Design review: a two-helix minibinder against a GTP pyrophosphokinase

The surface this binder covers is a largely helical face of GTP pyrophosphokinase from Flavobacteriales, a greasy strip of leucine, isoleucine and methionine edged by charged side chains. Structures and binding outcomes alike were computed here, not measured, so whether any of these designs really binds is unknown.

Target sequence: MSEEEIEIENKEITKAYKKLLKVSYTTLSDEDKKLIRKAFEVALDGHKDQRRKSGEAYIFHPLAVARIVAQEIGLDGTSIAAALLHDVVEDSETYSINDIEQLFGETVARIVDGLTKISSLSKEQDMNVSLQAENFRKMLLTLNDDVRVIIIKIADRLHNMQTMDLCAPINRLKLLLKHYTFTRP
Starting binder sequence: QKRSEARKKIKKILAKIALIQLLRIDEIEDELERNGDEIGEEEIEKIKKMLIQRLKMLLEFAKKIIRQ

Predicted starting complex, target first:
Amino acid sequence: MSEEEIEIENKEITKAYKKLLKVSYTTLSDEDKKLIRKAFEVALDGHKDQRRKSGEAYIFHPLAVARIVAQEIGLDGTSIAAALLHDVVEDSETYSINDIEQLFGETVARIVDGLTKISSLSKEQDMNVSLQAENFRKMLLTLNDDVRVIIIKIADRLHNMQTMDLCAPINRLKLLLKHYTFTRP
Amino acid sequence: QKRSEARKKIKKILAKIALIQLLRIDEIEDELERNGDEIGEEEIEKIKKMLIQRLKMLLEFAKKIIRQ
């Protein structure tokens, strides 16, 4: 990307972050605002080289998920921070669950860990049914009464569905390859 | 005391139900991504809108769990 394109993108990222704060501003403590800023900075760093299938910076996804959580539920800074961080451990080689616990405390880390485990169950459904059942049982034991995990996951799926473009570059490439194969001997 | 414990147990069951529905939605999404071009664009959009509606209903359900 050109330097100008990067600068425009960074301005859009900042705008999205400010929109998240605006939705939550009057209900959050100063401590919550510091937590959210820190979570945004970690998420930005952890996703800095990552793109969505649409081509936009990946950070827009956790920002949108956090905004849904803030708008729909009016929840605390912990939930907003966890929503911002929900893919960092899974997608980044930089941050572990232990790093999240050290940076954000046990509660945020526990929520992020629960979200990661739900994602693992979805991926394993194609592999081994017995292993899926054991992981599901383990996750039920670790969900630990925190409905915030479920709510953040709902917001995650909602954003993915609302932004799903089945005519994305990959789908268009598949159509082009089928056309190419069909027309060649 | 017993009512409080019963409400906690009910909340846990409701959360598990929501999780099961989420896993089914993930499964459908994966199938659409994998085999979507075999179904047709109009049918995909219909399924997508249905799933969005289901997710919005599930969100309202989860909000009620928290508010109780």
């Amino acid at each position: 990307m050109s330097e100008e394109e990067i600068e425009i993108e960074n301005k859009e990222i900042t705008k999205a972050y400010k929109k998240l704060l605006k939705v939550s501003y009057t209900t959050l403590s100063d401590e919550d605002k510091k937590l959210i800023r820190k979570a945004f900075e970690v998420a930005l760093d952890g996703h800095k080289d990552q793109r969505r299938k649409s081509g936009e910076a990946y950070i827009f996804h956790p920002l949108a998920v956090a905004r849904i959580v803030a708008q729909e539920i009016g929840l605390d800074g912990t939930s907003i921070a966890a929503a911002l961080l929900h893919d960092v451990v899974e997608d980044s080689e930089t941050y572990s669950i232990n790093d999240i616990e050290q940076l954000f405390g046990e509660t945020v880390a526990r929520i992020v860990d629960g979200l990661t485990k739900i994602s693992s169950l979805s991926k394993e459904q194609d592999m081994n049914v017995s292993l899926q059942a054991e992981n599901f049982r383990k996750m039920l034991l670790t969900l630990n009464d925190d409905v915030r995990v479920i709510i953040i996951k709902i917001a995650d799926r909602l954003h993915n569905m609302q932004t799903m473009d089945l005519c994305a570059p990959i789908n268009r490439l598949k159509l082009l390859l089928k056309h190419y194969t069909f027309t060649r001997p | 005391q017993k009512r409080s414990e019963a409400r906690k147990k009910i909340k846990k069951i409701l959360a598990k139900i929501a999780l099961i529905q989420l896993l089914r939605i993930d499964e459908i999404e994966d199938e659409l991504e994998r085999n979507g071009d075999e179904i047709g664009e109009e049918e995909i959009e219909k399924i997508k809108k249905m799933l969005i509606q289901r997710l919005k209903m599930l969100l309202e359900f989860a909000k009620k769990i928290i508010r109780q």

In the starting model, two binder helices shared the work. On helix 1, Leu19 and Leu23 sat in a greasy patch that included target Ile118 and Phe136, while Asp26 and Glu29 paired with target Arg157. On helix 2, Leu51, Leu55 and Leu59 covered target Met161, Leu158 and Ile154, and Lys63 paired with target Glu72. Each design below was compared with the best design so far.

1. This design carried Ile66Tyr, near the end of binder helix 2. Introduced into this binder, the substitution was predicted to be a neutral change for binding. Ile66 had rested on target Leu75, Val147 and Ile151. Tyr66 kept all of them in the model and added target Arg148, although the binder's pose shifted. A tyrosine ring is still largely greasy, which may be why it could stand in for isoleucine. The starting design remained the best so far.

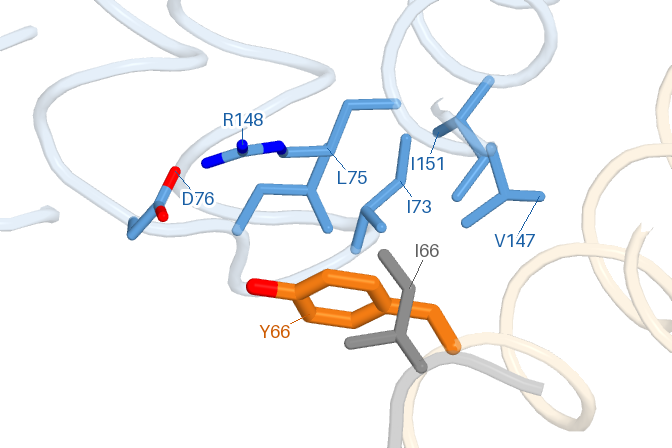
Binder Ile66Tyr, with the old side chain in gray, the new one in orange and target residues, including Leu75, Val147, Arg148 and Ile151, in blue. Each close-up shows one of several predicted models, with close polar atoms joined by dashes; only those that persist from model to model count as bonds in the text.

2. This design carried Leu59His, in the second half of binder helix 2. In silico, it was expected to lower affinity for the target, and by a large margin. Leu59 had packed against target Glu72 and Ile154. The histidine could not be placed with confidence, so its new contacts cannot be described. One plausible reason is that a polar ring suits the greasy side of this spot less well than leucine. The substitution was not kept.

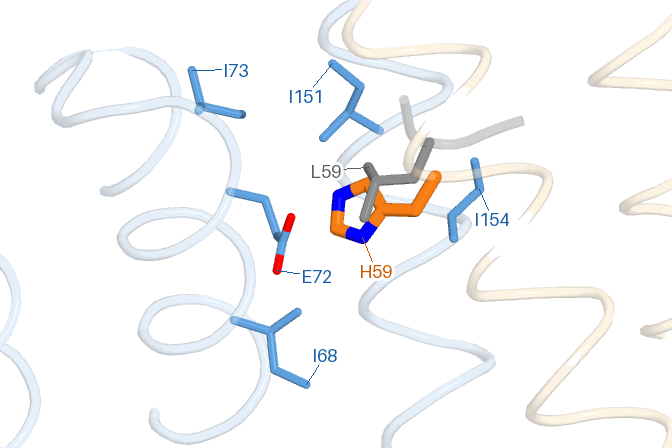
Binder Leu59His beside target Glu72, Ile151 and Ile154.

3. This design carried Lys16Arg/Glu27Tyr/Lys56Arg, the first two on helix 1 and the third on helix 2. Summed up in a word, the prediction was neutral. Arg16 stayed against target Leu140, as Lys16 had. Glu27 had only grazed target Gln125, and Tyr27 found no steady contact. Arg56 formed a salt bridge with target Glu72, where Lys56 had merely brushed target Leu158 and Gln162. Elsewhere, binder Lys12 lost its salt bridge with target Asp145, and Ile66 lost target Leu75. The charge pair gained may have offset the one lost. None of the three was carried forward.

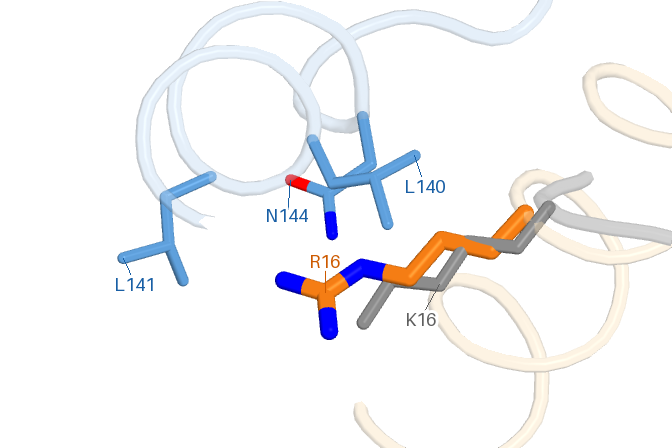
Binder Lys16Arg near target Leu140, Leu141 and Asn144.

4. This design carried Lys12Met/Leu59Gln, one substitution on each helix. Introduced into this binder, the pair was predicted to be a setback for binding. Lys12 had packed on target Asp145 and formed a salt bridge with it; Met12 packed on target Asn144 instead. Gln59 still lay against target Glu72 and Ile154. The pose shifted, with binder Leu22 gaining target Ile150 and Ile44 losing target Leu166. Glutamine's polarity may suit Ile154 poorly, but the two changes were not separated. The starting design stayed in place.

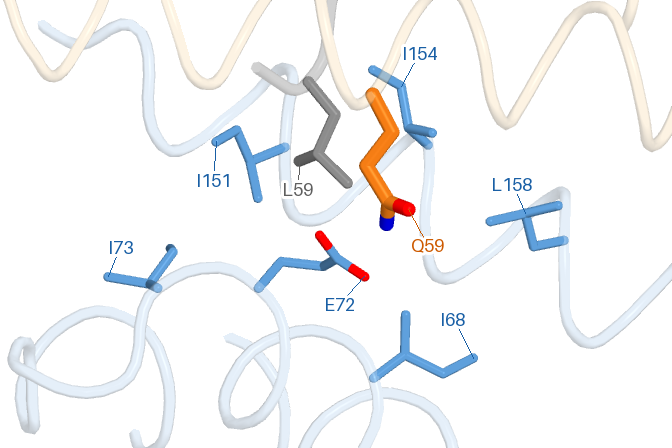
Binder Leu59Gln beside target Glu72, Ile154 and Leu158.

5. This design carried Leu19Met/Asp37Ser, the first in the middle of helix 1 and the second at its far end. In silico, the pair was not expected to alter affinity for the target. Met19 kept target Ile118, Leu143 and Ile150 but gave up Met139. Position 37 had no steady target contact before or after. Binder Lys12 again lost its salt bridge with target Asp145. Methionine is greasy and close to leucine in size, which probably explains the tolerance. Neither substitution was kept.

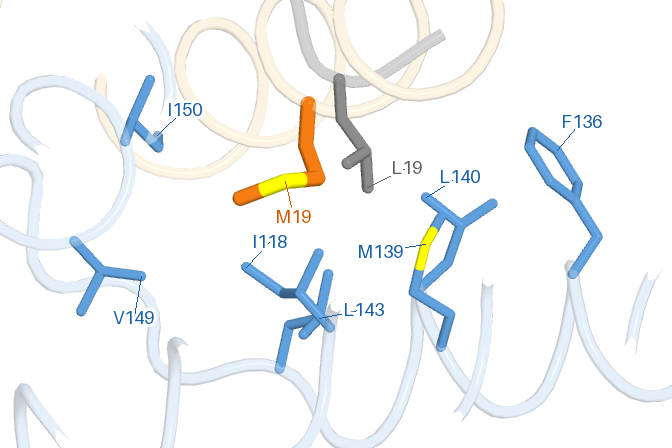
Binder Leu19Met among target Ile118, Met139, Leu143 and Ile150.

6. This design carried Glu27Lys/Asp37Glu/Leu55Phe, the first two on helix 1 and the third on helix 2. Summed up in a word, the prediction was worse, and by a large margin. Lys27 grazed target Gln125, much as Glu27 had, and Glu37 only brushed target Ile170. Phe55 kept target Arg157 and Leu158 but exchanged Met161 for Ile154. The pose shifted, and binder Lys12 lost its contacts with target Asp145. These changes do not explain so large a drop, and no single substitution can be blamed from this design. The starting design was retained.

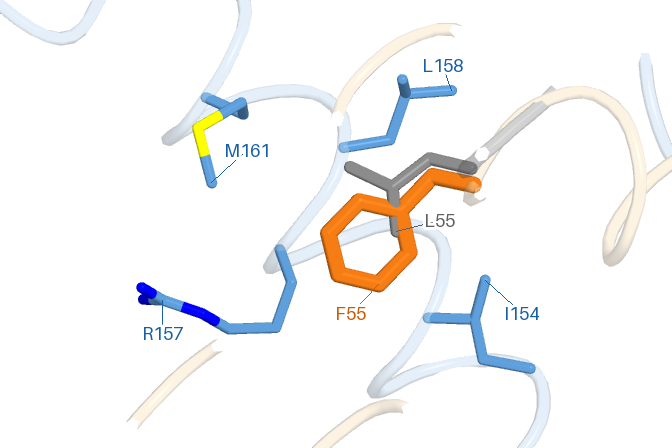
Binder Leu55Phe beside target Ile154, Arg157, Leu158 and Met161.

7. This design carried Glu41Tyr, near the start of helix 2. Introduced into this binder, it was predicted to be an improvement for binding. Glu41 had made no steady target contact, whereas Tyr41 packed on target Cys167. The pose shifted too: binder Lys11 gained target Val147, Leu22 gained Ile150, and Lys12 moved from Asp145 to Asn144, while Ile66 lost Val147. An aromatic ring probably lies against cysteine more readily than a charged glutamate does. Glu41Tyr was carried forward, making this the best design so far.

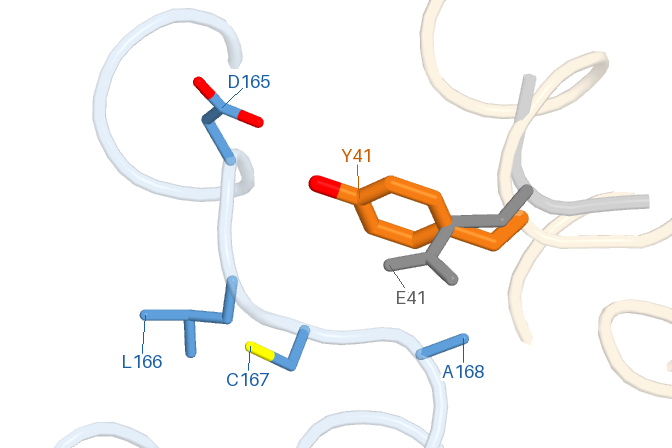
Binder Glu41Tyr near target Leu166 and Cys167.

8. This design added Ala15Gln, on helix 1, to the Glu41Tyr binder. In silico, it was expected to lower affinity for the target. Ala15 had lightly touched target Leu140, Leu143, Asn144 and Ile150. The side chain of Gln15 hydrogen-bonded to the backbone of target Asp145 and packed on Asp145 and Val147. The pose shifted: binder Lys12 returned to target Asp145, and Ile65 and Ile66 gained Val147, but Lys11 lost Val147 and Ala18 lost Ile150. The larger side chain may have disturbed a close fit, at a cost its new hydrogen bond did not repay. Ala15 was kept.

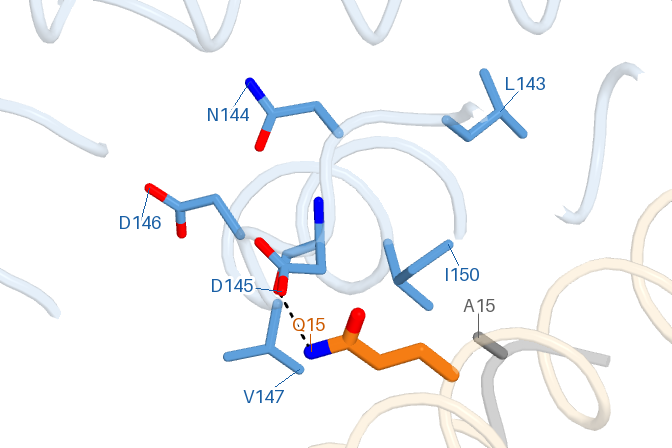
Binder Ala15Gln near target Asn144, Asp145 and Val147.

9. This design carried Leu23Gln/Leu55Phe, one on each helix. Summed up in a word, the prediction was worse, again by a large margin. Leu23 had packed on target Leu121, Ser122 and Phe136, and Leu55 on target Arg157 and Leu158. Neither replacement could be placed with confidence. Glutamine's polarity may fit poorly beside Leu121 and Phe136, but the pair alone cannot show how much each change mattered. Neither was kept.

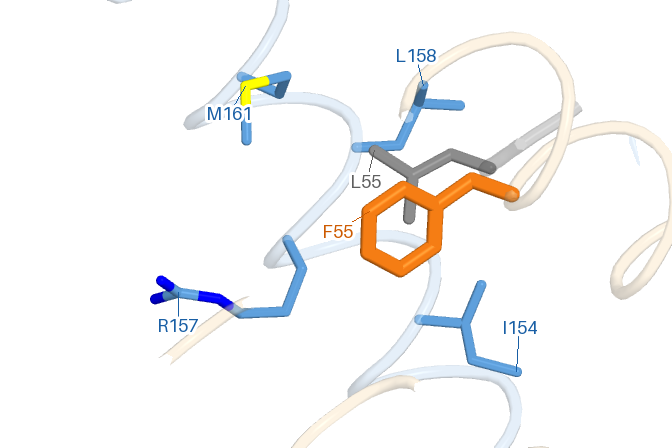
Binder Leu55Phe, from the double substitution, with target Arg157 and Leu158.

10. This design carried Leu55Phe alone, in the middle of helix 2. Introduced into this binder, it was predicted to be a severe setback for binding. Leu55 had packed on target Arg157 and Leu158, and no confident placement emerged for Phe55. The ring is bulkier than leucine and may not fit the space available. With nothing else changed, the predicted loss belongs to this substitution, which was left out.

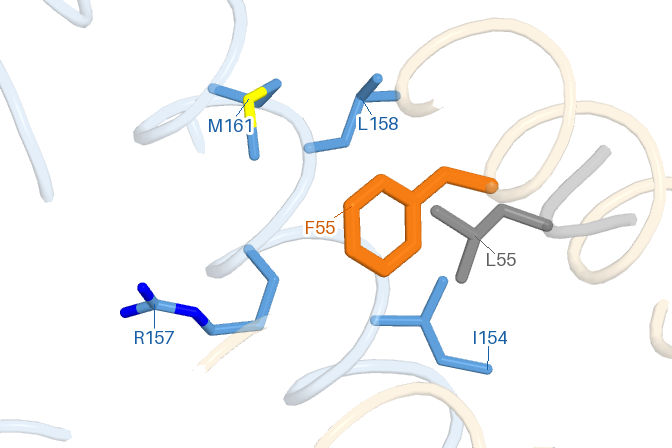
Binder Leu55Phe as a single substitution, with target Arg157, Leu158 and Met161.

11. This design carried Leu23Phe/Leu55Phe, again one on each helix. In silico, the pair was expected to lower affinity for the target by a large margin. Leu23 had packed on target Leu121, Ser122 and Phe136, and Leu55 on target Arg157 and Leu158; neither phenylalanine could be placed with confidence. Because Leu55Phe alone had already brought a large predicted loss, this result says little about Phe23. The Glu41Tyr binder remained the best design so far.

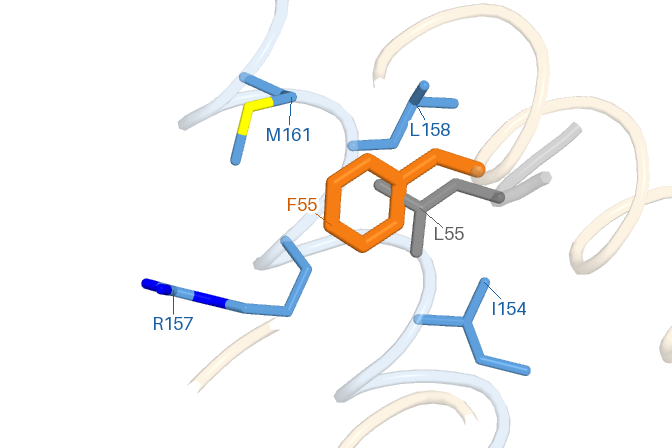
Binder Leu55Phe, from the pair with Leu23Phe, laid onto the earlier design's pose near target Ile154, Arg157 and Leu158.

12. This design carried Lys16Pro/Ile66Tyr, one on each helix. Summed up in a word, the prediction was worse. Pro16 still packed on target Leu140, as Lys16 had. Tyr66 kept target Leu75 and Ile151 and added Val147 and Arg148. The pose shifted; binder Arg67 gained a hydrogen bond to the backbone of target Ile73, while Lys63 no longer packed on target Glu72. Proline disfavors the interior of a helix, and Ile66Tyr alone had looked neutral in the starting design, so suspicion falls on Pro16 without proof. Neither was kept.

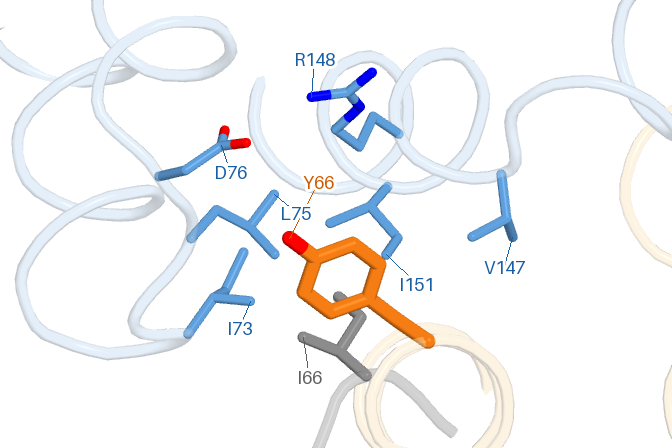
Binder Ile66Tyr, from the pair with Lys16Pro, near target Leu75, Val147, Arg148 and Ile151.

13. This design carried Leu23Phe/Asp26Gly, both on helix 1. Introduced into this binder, the pair was predicted to be an improvement for binding. Phe23 kept target Phe136 and reached Gln125, giving up Leu121 and Ser122. Asp26 had hydrogen-bonded to target Ser122 and paired with target Arg157; Gly26 only grazed Arg157. As the pose shifted, binder Asp30 formed a salt bridge with Arg157, Arg34 paired with target Asp126, and Leu32 reached Met164. Asp30 may have taken over the charge role of Asp26. The two were not tested apart, and both were carried forward in the new best design so far.

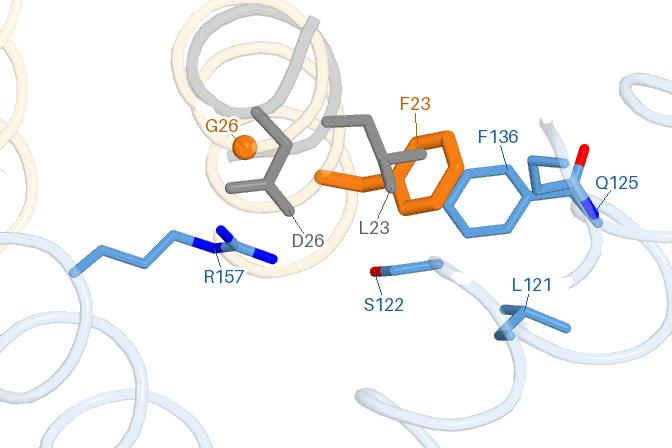
Binder Leu23Phe and Asp26Gly near target Ser122, Gln125, Phe136 and Arg157.

14. This design carried Glu27Lys, on helix 1. In silico, it was not expected to alter affinity for the target. Glu27 had no steady target contact, and Lys27 only grazed target Gln125 and Gln132. With so little touching on either side of the change, reversing the charge probably had little to act on. The substitution was not carried forward.

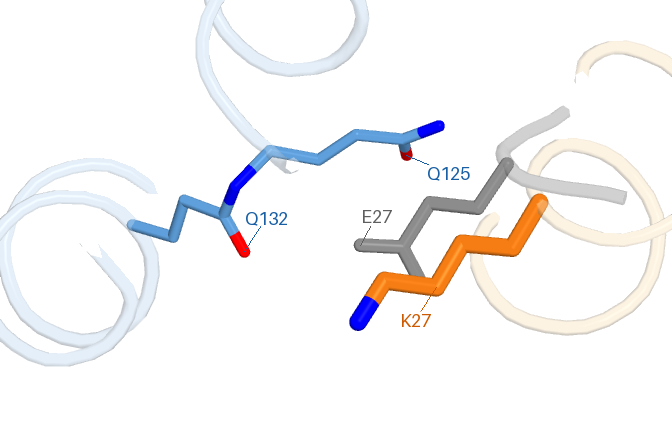
Binder Glu27Lys near target Gln125 and Gln132.

15. This design carried Glu27Lys/Glu29Gln/Ile39Phe, two on helix 1 and the third in the loop between the helices. Summed up in a word, the prediction was better. Lys27 again only grazed the target, at Gln125 and Val129, and position 39 had no steady contact before or after. Glu29 had paired with target Arg157; the side chain of Gln29 hydrogen-bonded to that arginine's side chain and backbone, still packing on Arg157 and Met161. Elsewhere, binder Lys16 gained target Leu141, and Phe23 gained Leu140 and Leu143. Glutamine's ability to hydrogen-bond without a charge may suit this spot, but the three were not separated. All were carried forward.

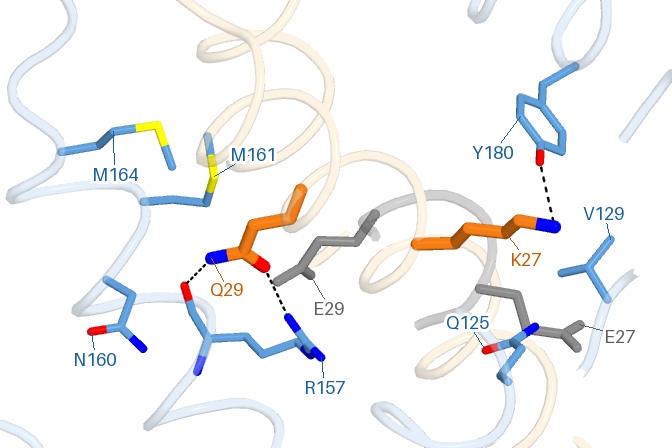
Binder Glu27Lys and Glu29Gln near target Gln125, Val129, Arg157 and Met161.

That design finished as the overall best, with a large predicted improvement over the start. It carries Leu23Phe, Asp26Gly, Glu27Lys, Glu29Gln, Ile39Phe and Glu41Tyr.

Final binder sequence: QKRSEARKKIKKILAKIALIQLFRIGKIQDELERNGDEFGYEEIEKIKKMLIQRLKMLLEFAKKIIRQ

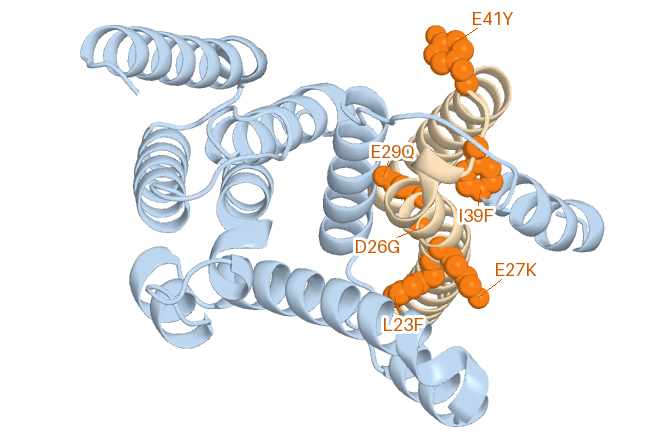
The whole final complex, with the target in pale blue, the binder in pale orange and the side chains that differ from the start as orange spheres.

What this target wants, as far as the predictions go, is a greasy core with well-matched polar partners at its edge. They most clearly favor leucine at binder position 55, against target Arg157, Leu158 and Met161; phenylalanine there brought a large predicted loss even alone. Leucine is also favored at 59, beside target Glu72 and Ile154, where histidine alone did badly and glutamine fared poorly in a pair. Position 19 wants a greasy side chain and appeared to accept methionine.

Tyrosine at 41, against target Cys167, is the clearest single gain. Phenylalanine at 23 is promising among target Phe136, Leu140 and Leu143, but it improved the prediction only alongside Asp26Gly. Around target Arg157, the final model uses Asp30 for charge and Gln29 for hydrogen bonds, though neither role was tested alone.

Position 15 favors small alanine over glutamine. Position 16 suits a long, positively charged side chain, which in the final model pairs with target Asp145; proline there is best avoided, with the caution that it was tested only in a pair. Position 27 matters little by itself, and tyrosine at 66 offers no predicted advantage over isoleucine.